# Reading a minibinder interface on an acyltransferase

The target is an acyltransferase from the Patescibacteria group.

Target sequence: MFKEIGLKRIIKYFFMELWYWVFLLLPYSPLRIWWLRLGGAKIGRNCFIDRIFLMNLDRTGLFGLTLGNDCYLGPVVLLDLAGKITLGNQVTVTARSSILSHHSVGYNDHPLIKFYPKKVLHTRLESGVVLGVNSLILPGVIIGKETLVAAGAVVRKDVPERVMVAGIPAIVKKKLQ

Starting minibinder sequence: SDFTAKEIITILFGPELAEEHPESFEYLEELYHRIMGDDDSGLSENEKFQKFIRLAFRYLMAN

This is the structural model for those sequences.
């Protein structure tokens, strides 16, 4: 059972790695978006996607990725697709930001597994969210509509709509009206 | 909106930019006003903002 399941996953891993290398060679956002849709992602109209880093394509992968209309993903954005990532409409993710969907301390025999079991969580950014450069969204976080995440922030808890959050860990600094 | 051009640039790119690279900060402020104020572009406010982000990043990487 392990050998059979492991072999299928290993083959899927290599296929998805090759598929991802092709994605990195595509020179224009419309081609990148077309390729992502071909891989299973749901991407709305009028999006721009730069060269981004896609992790765990052999797990939930692109079938777990949903972007609404008018989204922007800047260069070197990291999307962890072990779980689902959902962006609403008009979401702007600036350069080097990371959106995570799982955490794990190691393989199943790691001594910390019994205390910190592996988790896969659905991470959601609602419509109008803006991530400043180099921000980090931890697994399972829901960021409410029209919220602004300042550069370098680490968001570990759900954030209400129409606020600006900053810092490590991110806290509300201003309510937007 | 609730933010000036200076505030948006600070939030998006970090507070050190204005102090350490004032010429770049001034250019980005001018770029922001030029793009967001271009009523003849046919772009939505969101499209203008995302265009600003893309061009700002390219400028900062080149300089």
């Amino acid at each position: 059972m392990f050998k059979e399941i492991g072999l299928k996953r290993i083959i899927k891993y290599f296929f998805m790695e090759l598929w991802y290398w092709v994605f990195l060679l595509l020179p224009y956002s419309p081609l990148r978006i077309w390729w992502l849709r071909l891989g299973g992602a749901k991407i709305g109209r009028n999006c721009f996607i730069d060269r981004i880093f896609l992790m765990n394509l052999d797990r939930t992968g692109l079938f777990g990725l949903t972007l609404g209309n008018d989204c922007y993903l800047g260069p070197v954005v990291l999307l962890d697709l072990a779980g689902k990532i959902t962006l609403g409409n008009q979401v702007t993710v600036t350069a080097r930001s990371s959106i995570l969907s799982h955490h794990s301390v190691g393989y199943n025999d790691h001594p910390l597994i019994k205390f910190y079991p592996k988790k896969v969580l659905h991470t959601r950014l609602e419509s109008g969210v803006v991530l400043g450069v180099n921000s980090l969204i931890l697994p399972g976080v829901i960021i409410g509509k029209e919220t602004l995440v300042a550069a370098g922030a680490v968001v570990r808890k759900d954030v209400p709509e129409r606020v600006m959050v900053a810092g490590i860990p991110a806290i509300v600094k201003k309510k937007l009206q | 909106s609730d933010f000036t051009a200076k505030e948006i640039i600070t939030i998006l790119f970090g507070p050190e930019l204005a102090e350490e690279h004032p010429e770049s900060f001034e250019y980005l402020e001018e770029l922001y006003h030029r793009i967001m104020g271009d009523d003849d572009s046919g772009l939505s406010e969101n499209e203008k903002f995302q265009k600003f982000i893309r061009l700002a990043f390219r400028y900062l990487m080149a300089n």

Every structure here is computed, and every judgment about binding comes from prediction, with nothing measured.

## The N-terminal loop and helices 1 and 3

The first mutant puts tryptophan in place of binder Ile11 and leucine in place of Ile53. Ile11, in helix 1, rests against target Leu148, Ala150 and Met164, with a backbone hydrogen bond to Ala151. Ile53, in helix 3, meets target Tyr72 and Thr94. Predicted affinity is lower than for the start, and the binder cannot be placed reliably. Tryptophan may be too bulky, though either edit could be responsible.

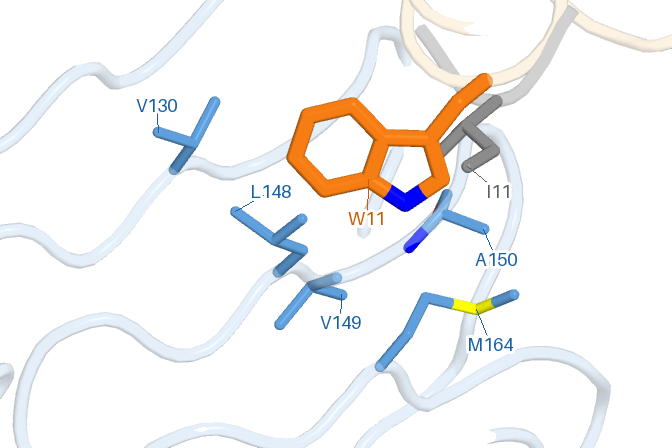
Tryptophan in place of Ile11 near target Leu148, Ala150 and Met164, with the old side chain gray, the new one orange and target residues blue. Each close-up shows one of several predicted models, with close polar atoms joined by dashes; the text follows the consensus of the predictions, so the two can differ.

Next come tyrosine in place of Asp2 and serine in place of Asn46. Asp2, in the binder's N-terminal loop, hydrogen-bonds to target Lys174 and Gln177 and touches Leu176. Asn46, in helix 3, bonds to the backbone of target Asp70 and touches Gln90. This mutant ranks far worse. Its position is uncertain, so lost hydrogen bonds are only a possible cause.

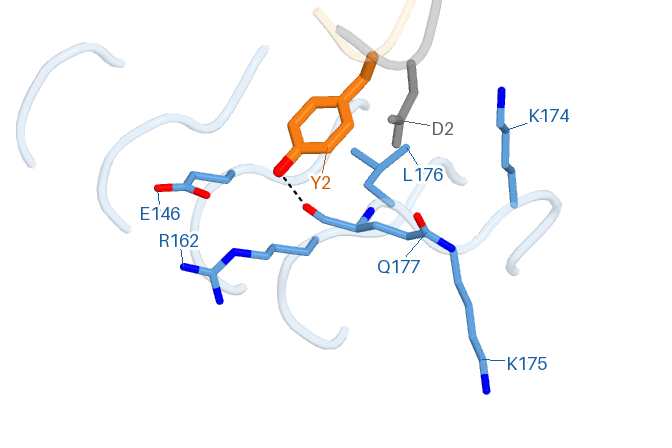
Tyrosine in place of Asp2, near target Lys174, Leu176 and Gln177.

Alanine in place of Glu47 accompanies tyrosine in place of Gln50, both in helix 3. Glu47 hydrogen-bonds to the target's own Asn46 and lies near the similarly charged Asp70. Gln50 bonds to target Thr92 and the Asp70 backbone while leaning on Tyr72. The modelled interaction gets weaker, with no dependable arrangement. A rigid ring may be unable to reproduce glutamine's bonds.

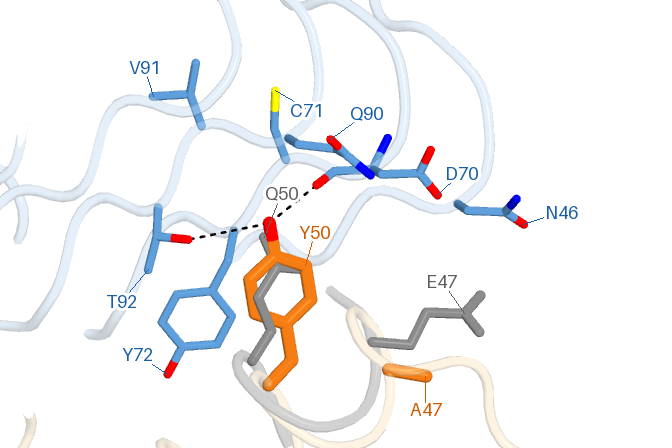
Tyrosine in place of Gln50 and alanine in place of Glu47, near target Asp70, Tyr72 and Thr92.

Another mutant has glutamate in place of both Asp2 and Asn46, which bond to the target's C-terminal end and Asp70 backbone, respectively. Predicted affinity falls sharply, and no trustworthy complex emerges. An added negative charge near target Asp70 could be unfavorable, but the loop edit may also contribute.

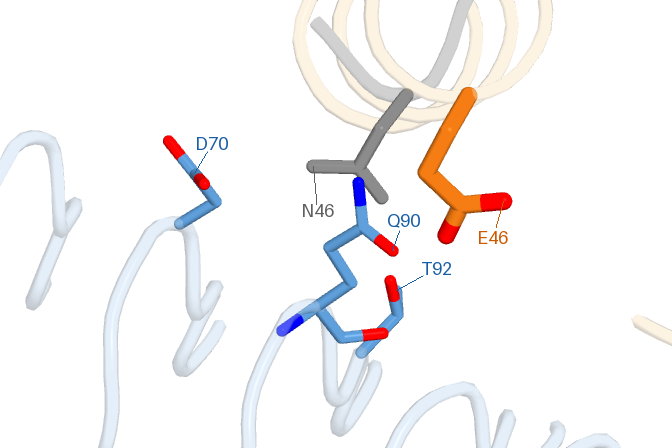
Glutamate in place of binder Asn46, near target Asp70, Gln90 and Thr92.

A single edit puts tryptophan in place of Phe3, whose ring nestles among target Leu148, Lys174 and Leu176. The result is expected to be a weaker binder. Its contacts cannot be assigned with confidence, but the space may suit phenylalanine better than a larger, fused ring.

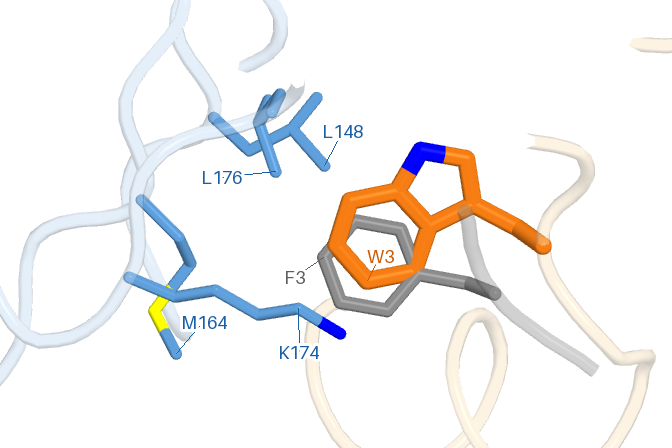
Tryptophan in place of Phe3, near target Leu148, Lys174 and Leu176.

## Helix 3 and its surroundings

Glutamine in place of Glu47, the partner of target Asn46, is paired with arginine in place of Ile53, which lies against target Tyr72 and Thr94. The pair ranks far worse, leaving the binding geometry unresolved. A long, charged side chain plausibly fits poorly where a compact hydrocarbon sat.

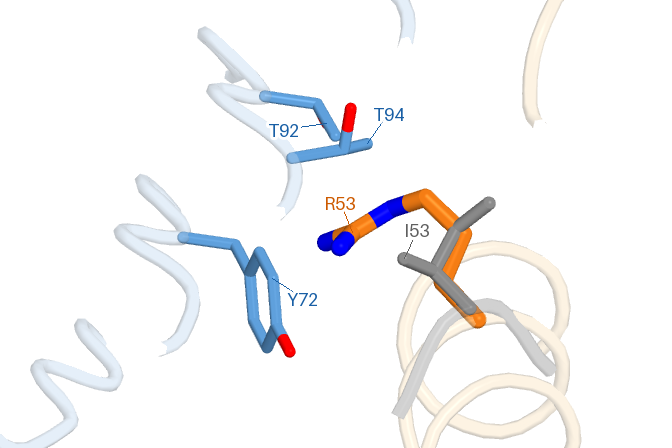
Arginine in place of Ile53, near target Tyr72, Thr92 and Thr94.

Now valine goes in place of both Asn46, which bonds to the target's Asp70 backbone, and Ile53, beside target Tyr72 and Thr94. Predicted affinity rises, making this the best design so far, and both edits carry forward. Val46 touches target Gln90 but loses the hydrogen bond, while Val53 keeps isoleucine's partners. The smaller residue may fit more comfortably at 53, although the contacts do not explain the gain.

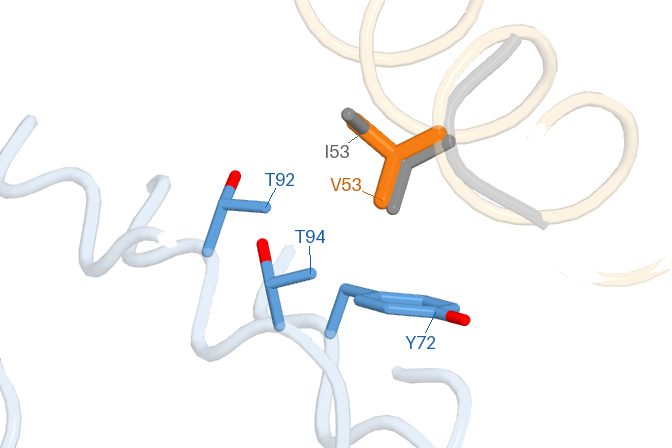
Valine in place of Ile53, near target Tyr72, Thr92 and Thr94.

Glutamine in place of Val46 changes only the residue resting on target Gln90. Compared with the best design so far, the modelled interaction gets weaker. Gln46 adds hydrogen bonds to target Thr92 and the Gln90 backbone, yet distant binder Asp2 loses its bond to target Lys174. New local bonds may come at the price of a poorer fit elsewhere.

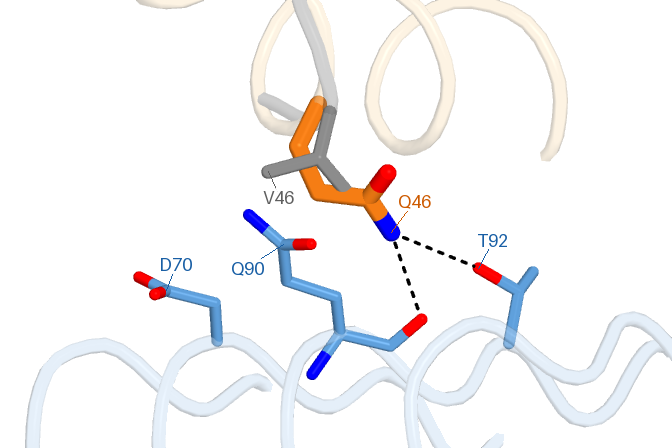
Glutamine in place of Val46, near target Asp70, Gln90 and Thr92.

The next mutant has asparagine in place of Leu12 and tyrosine in place of Arg54. Leu12 bonds backbone to backbone with target Val133, and Arg54 lies across target Phe48 and Tyr72. Predicted affinity is much lower, with no reliable placement. Asparagine could unsettle helix 1, or tyrosine could crowd the target's rings.

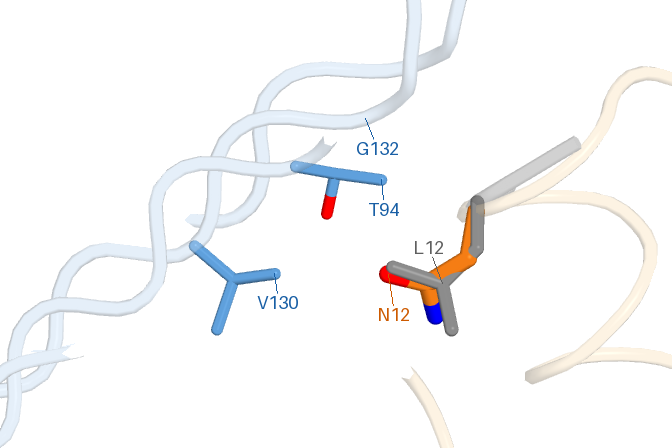
Asparagine in place of Leu12, overlaid on the earlier design's pose near target Thr94, Val130 and Gly132.

Leucine in place of Ile8, a helix 1 residue that grazes target Leu148, comes with asparagine in place of Val46, against target Gln90. This mutant ranks better and becomes the best design so far, with both edits kept. Leu8 remains peripheral, while Asn46 regains its bond to the target's Asp70 backbone. That bond is a plausible reason, though neither edit is tested alone.

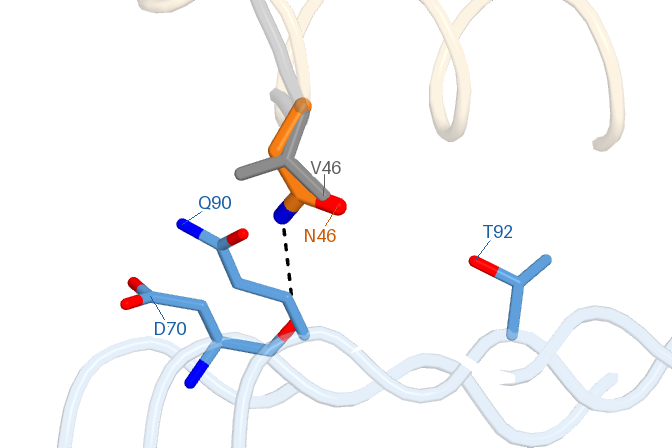
Asparagine in place of Val46, near target Asp70, Gln90 and Thr92.

Leucine in place of Glu47, which bonds to target Asn46, joins phenylalanine in place of Val53, which touches target Tyr72, Thr92 and Thr94. Predicted affinity falls. Phe53 keeps those neighbors, but Leu47 only brushes target Asn46, and binder Gln50 loses its hold on target Thr92. The larger ring may disturb the adjacent polar contacts.

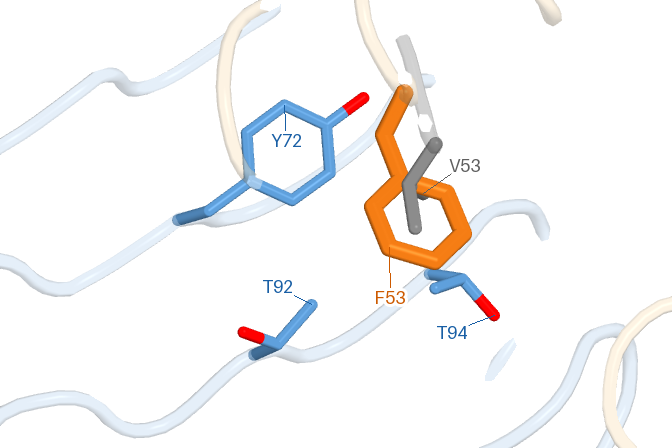
Phenylalanine in place of Val53, near target Tyr72, Thr92 and Thr94.

## Around target Asp70 and Thr92

Glutamate in place of binder Asn46 and phenylalanine in place of Gln50 alter the amides that bond to the target's Asp70 backbone. The modelled interaction gets much weaker, and the binder has no convincing position. Neither new side chain normally donates a hydrogen bond, which may matter opposite a backbone carbonyl.

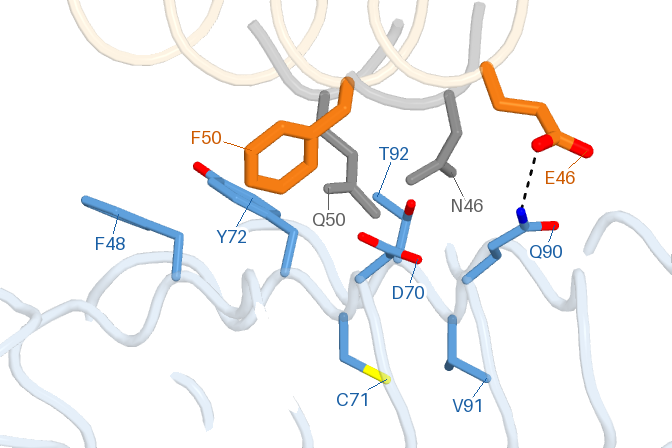
Phenylalanine in place of Gln50 and glutamate in place of binder Asn46, near target Asp70, Tyr72 and Thr92.

Glutamine in place of Glu47, the partner of target Asn46, now accompanies tryptophan in place of Phe49, which covers target Thr92 and Val130. This is expected to be a much weaker binder. Gln47 makes no lasting contact. Trp49 gains a hydrogen bond to target Thr92, but binder Asp2 and Phe3 lose contacts, suggesting that the larger ring shifts the binder.

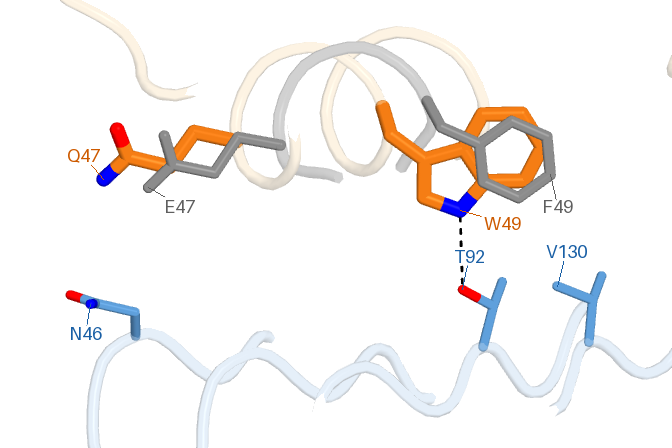
Tryptophan in place of Phe49 and glutamine in place of Glu47, near target Asn46, Thr92 and Val130.

Tryptophan in place of Phe49, over target Thr92 and Val130, is then combined with isoleucine in place of Leu8, which skims target Leu148. Predicted affinity falls steeply. Ile8 has no steady partner, Trp49 again bonds to target Thr92, and the same loop contacts disappear. The repetition points toward tryptophan as the problem, without isolating it.

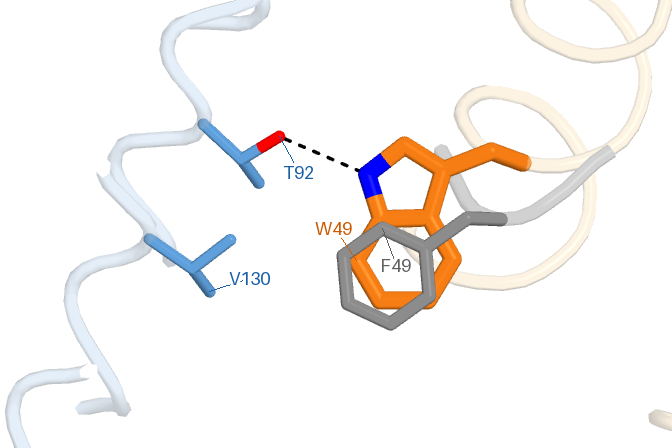
Tryptophan in place of Phe49, near target Thr92 and Val130.

Leucine in place of Phe49 and isoleucine in place of Gln50 change neighbors that both contact target Thr92. The mutant ranks worse. Leu49 scarcely reaches target Thr92 and Val130, while Ile50 touches Tyr72 without glutamine's hydrogen bonds. Looser packing and lost polar contacts could both contribute.

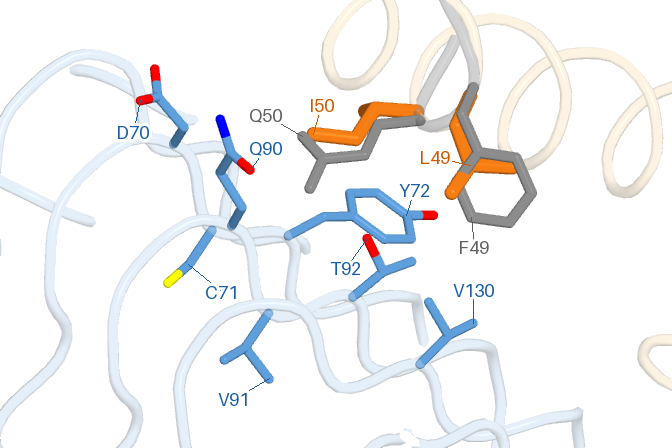
Isoleucine in place of Gln50 and leucine in place of Phe49, near target Tyr72, Thr92 and Val130.

## The ends of the helices and the N-terminal loop

Aspartate goes in place of Phe57, a helix 3 residue lying against target Pro75 and Ala95. Predicted affinity is higher, and the edit joins the best design so far. Asp57 retains both neighbors and adds hydrogen bonds to target Tyr72 and the Ala95 backbone. Its carboxylate probably suits the hydroxyl and backbone amide there, donors that phenylalanine leaves unused.

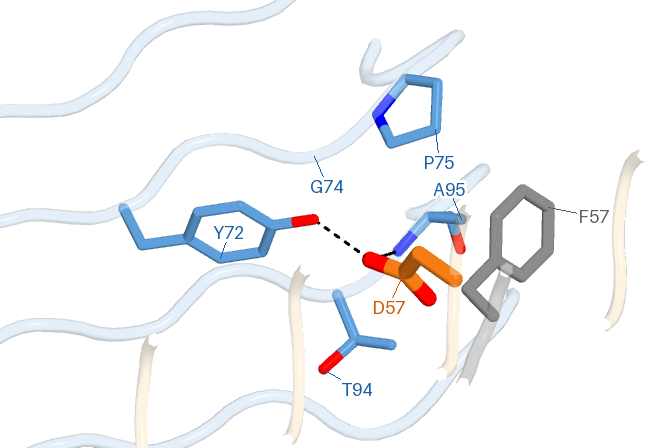
Aspartate in place of Phe57, near target Tyr72, Pro75 and Ala95.

Valine in place of Phe3 comes with threonine in place of Phe13. Phe3 now contacts target Leu148, Met164, Lys174 and Leu176, while Phe13, in helix 1, meets target Thr94 and Val133. The modelled interaction gets far weaker. Both replacements make only glancing contact, probably because they are too short to fill the space the rings occupied.

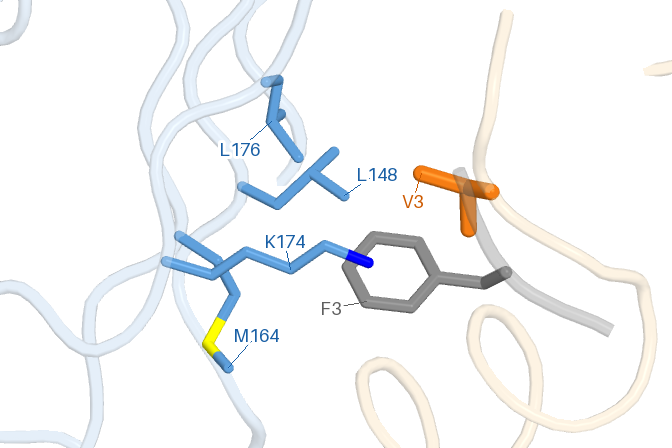
Valine in place of Phe3, near target Leu148, Met164, Lys174 and Leu176.

Lysine in place of Gly37 changes a helix 2 position with no consistent target partner. Predicted affinity is essentially unchanged, and the edit is not kept. Lysine finds no partner either, which likely explains the indifference.

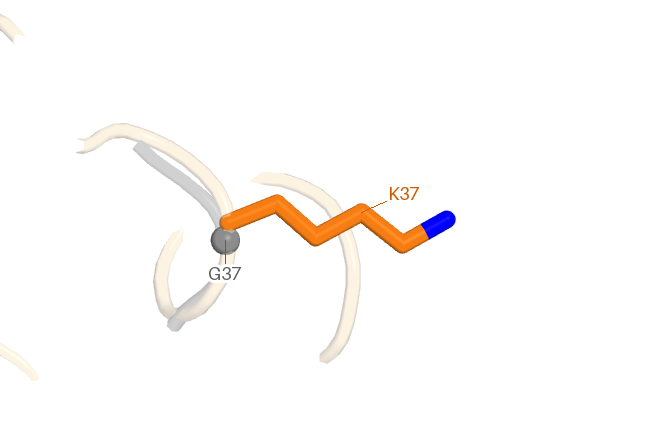
Lysine in place of Gly37, with no target residue close enough to draw.

Methionine in place of Phe13, against target Thr94 and Val133, is paired with leucine in place of Glu47, which bonds to target Asn46. This mutant ranks far worse. Met13 merely grazes target Ala151, Leu47 touches target Asn46 without bonding, and binder Asp2 loses its grip. Losing the ring, the polar contact or both may loosen the wider interface.

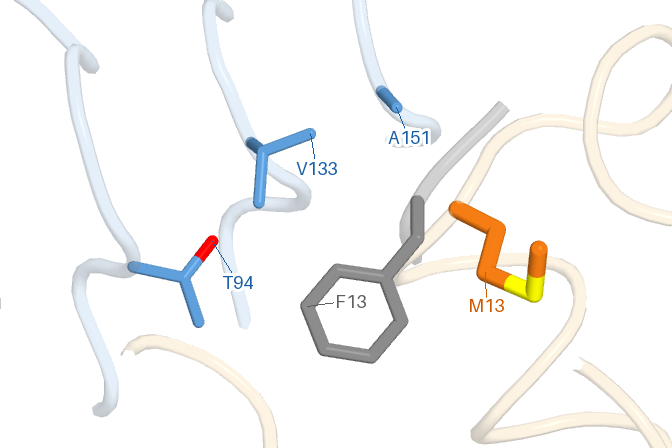
Methionine in place of Phe13, near target Thr94, Val133 and Ala151.

## The whole interface

The best design overall has leucine in place of Ile8, valine in place of Ile53 and aspartate in place of Phe57. It ranks far better than the start, and its interface is predicted with confidence.

Final sequence: SDFTAKELITILFGPELAEEHPESFEYLEELYHRIMGDDDSGLSENEKFQKFVRLADRYLMAN

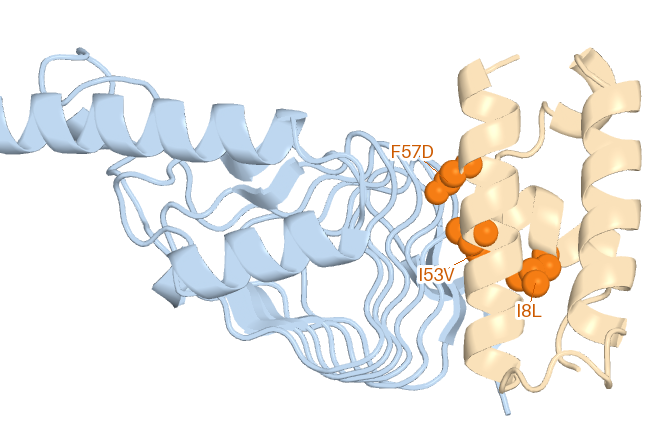
The final complex, with the target pale blue, the binder pale orange and side chains that differ from the start as orange spheres.

The predictions favor well-fitted hydrophobic groups at binder Phe3 and Ile11, against target Leu148 and Met164, and phenylalanines at 13 and 49, against target Val133 and Val130 respectively. Backbone hydrogen bonds from binder Asp2, Ile11 and Leu12 accompany this packing.

Along helix 3, they favor the amides Asn46 and Gln50 facing the target's Asp70 backbone, compact valine at 53, and aspartate at 57 to bond with target Tyr72 and Ala95. Binder Glu47 and Arg54 remain, meeting target Asn46 and Phe48 respectively. Only the gain from Asp57 is isolated by a single edit, so preferences drawn from paired edits are less certain.

The predictions argue against tryptophan at 3 and glutamine at 46. More tentatively, they disfavor tryptophan at 11 or 49, shrinking the rings at 3, 13 or 49, glutamate at 46, replacing the amide at 50, and bulky or charged residues at 53. An added hydrogen bond appears useful only when the rest of the interface stays in place.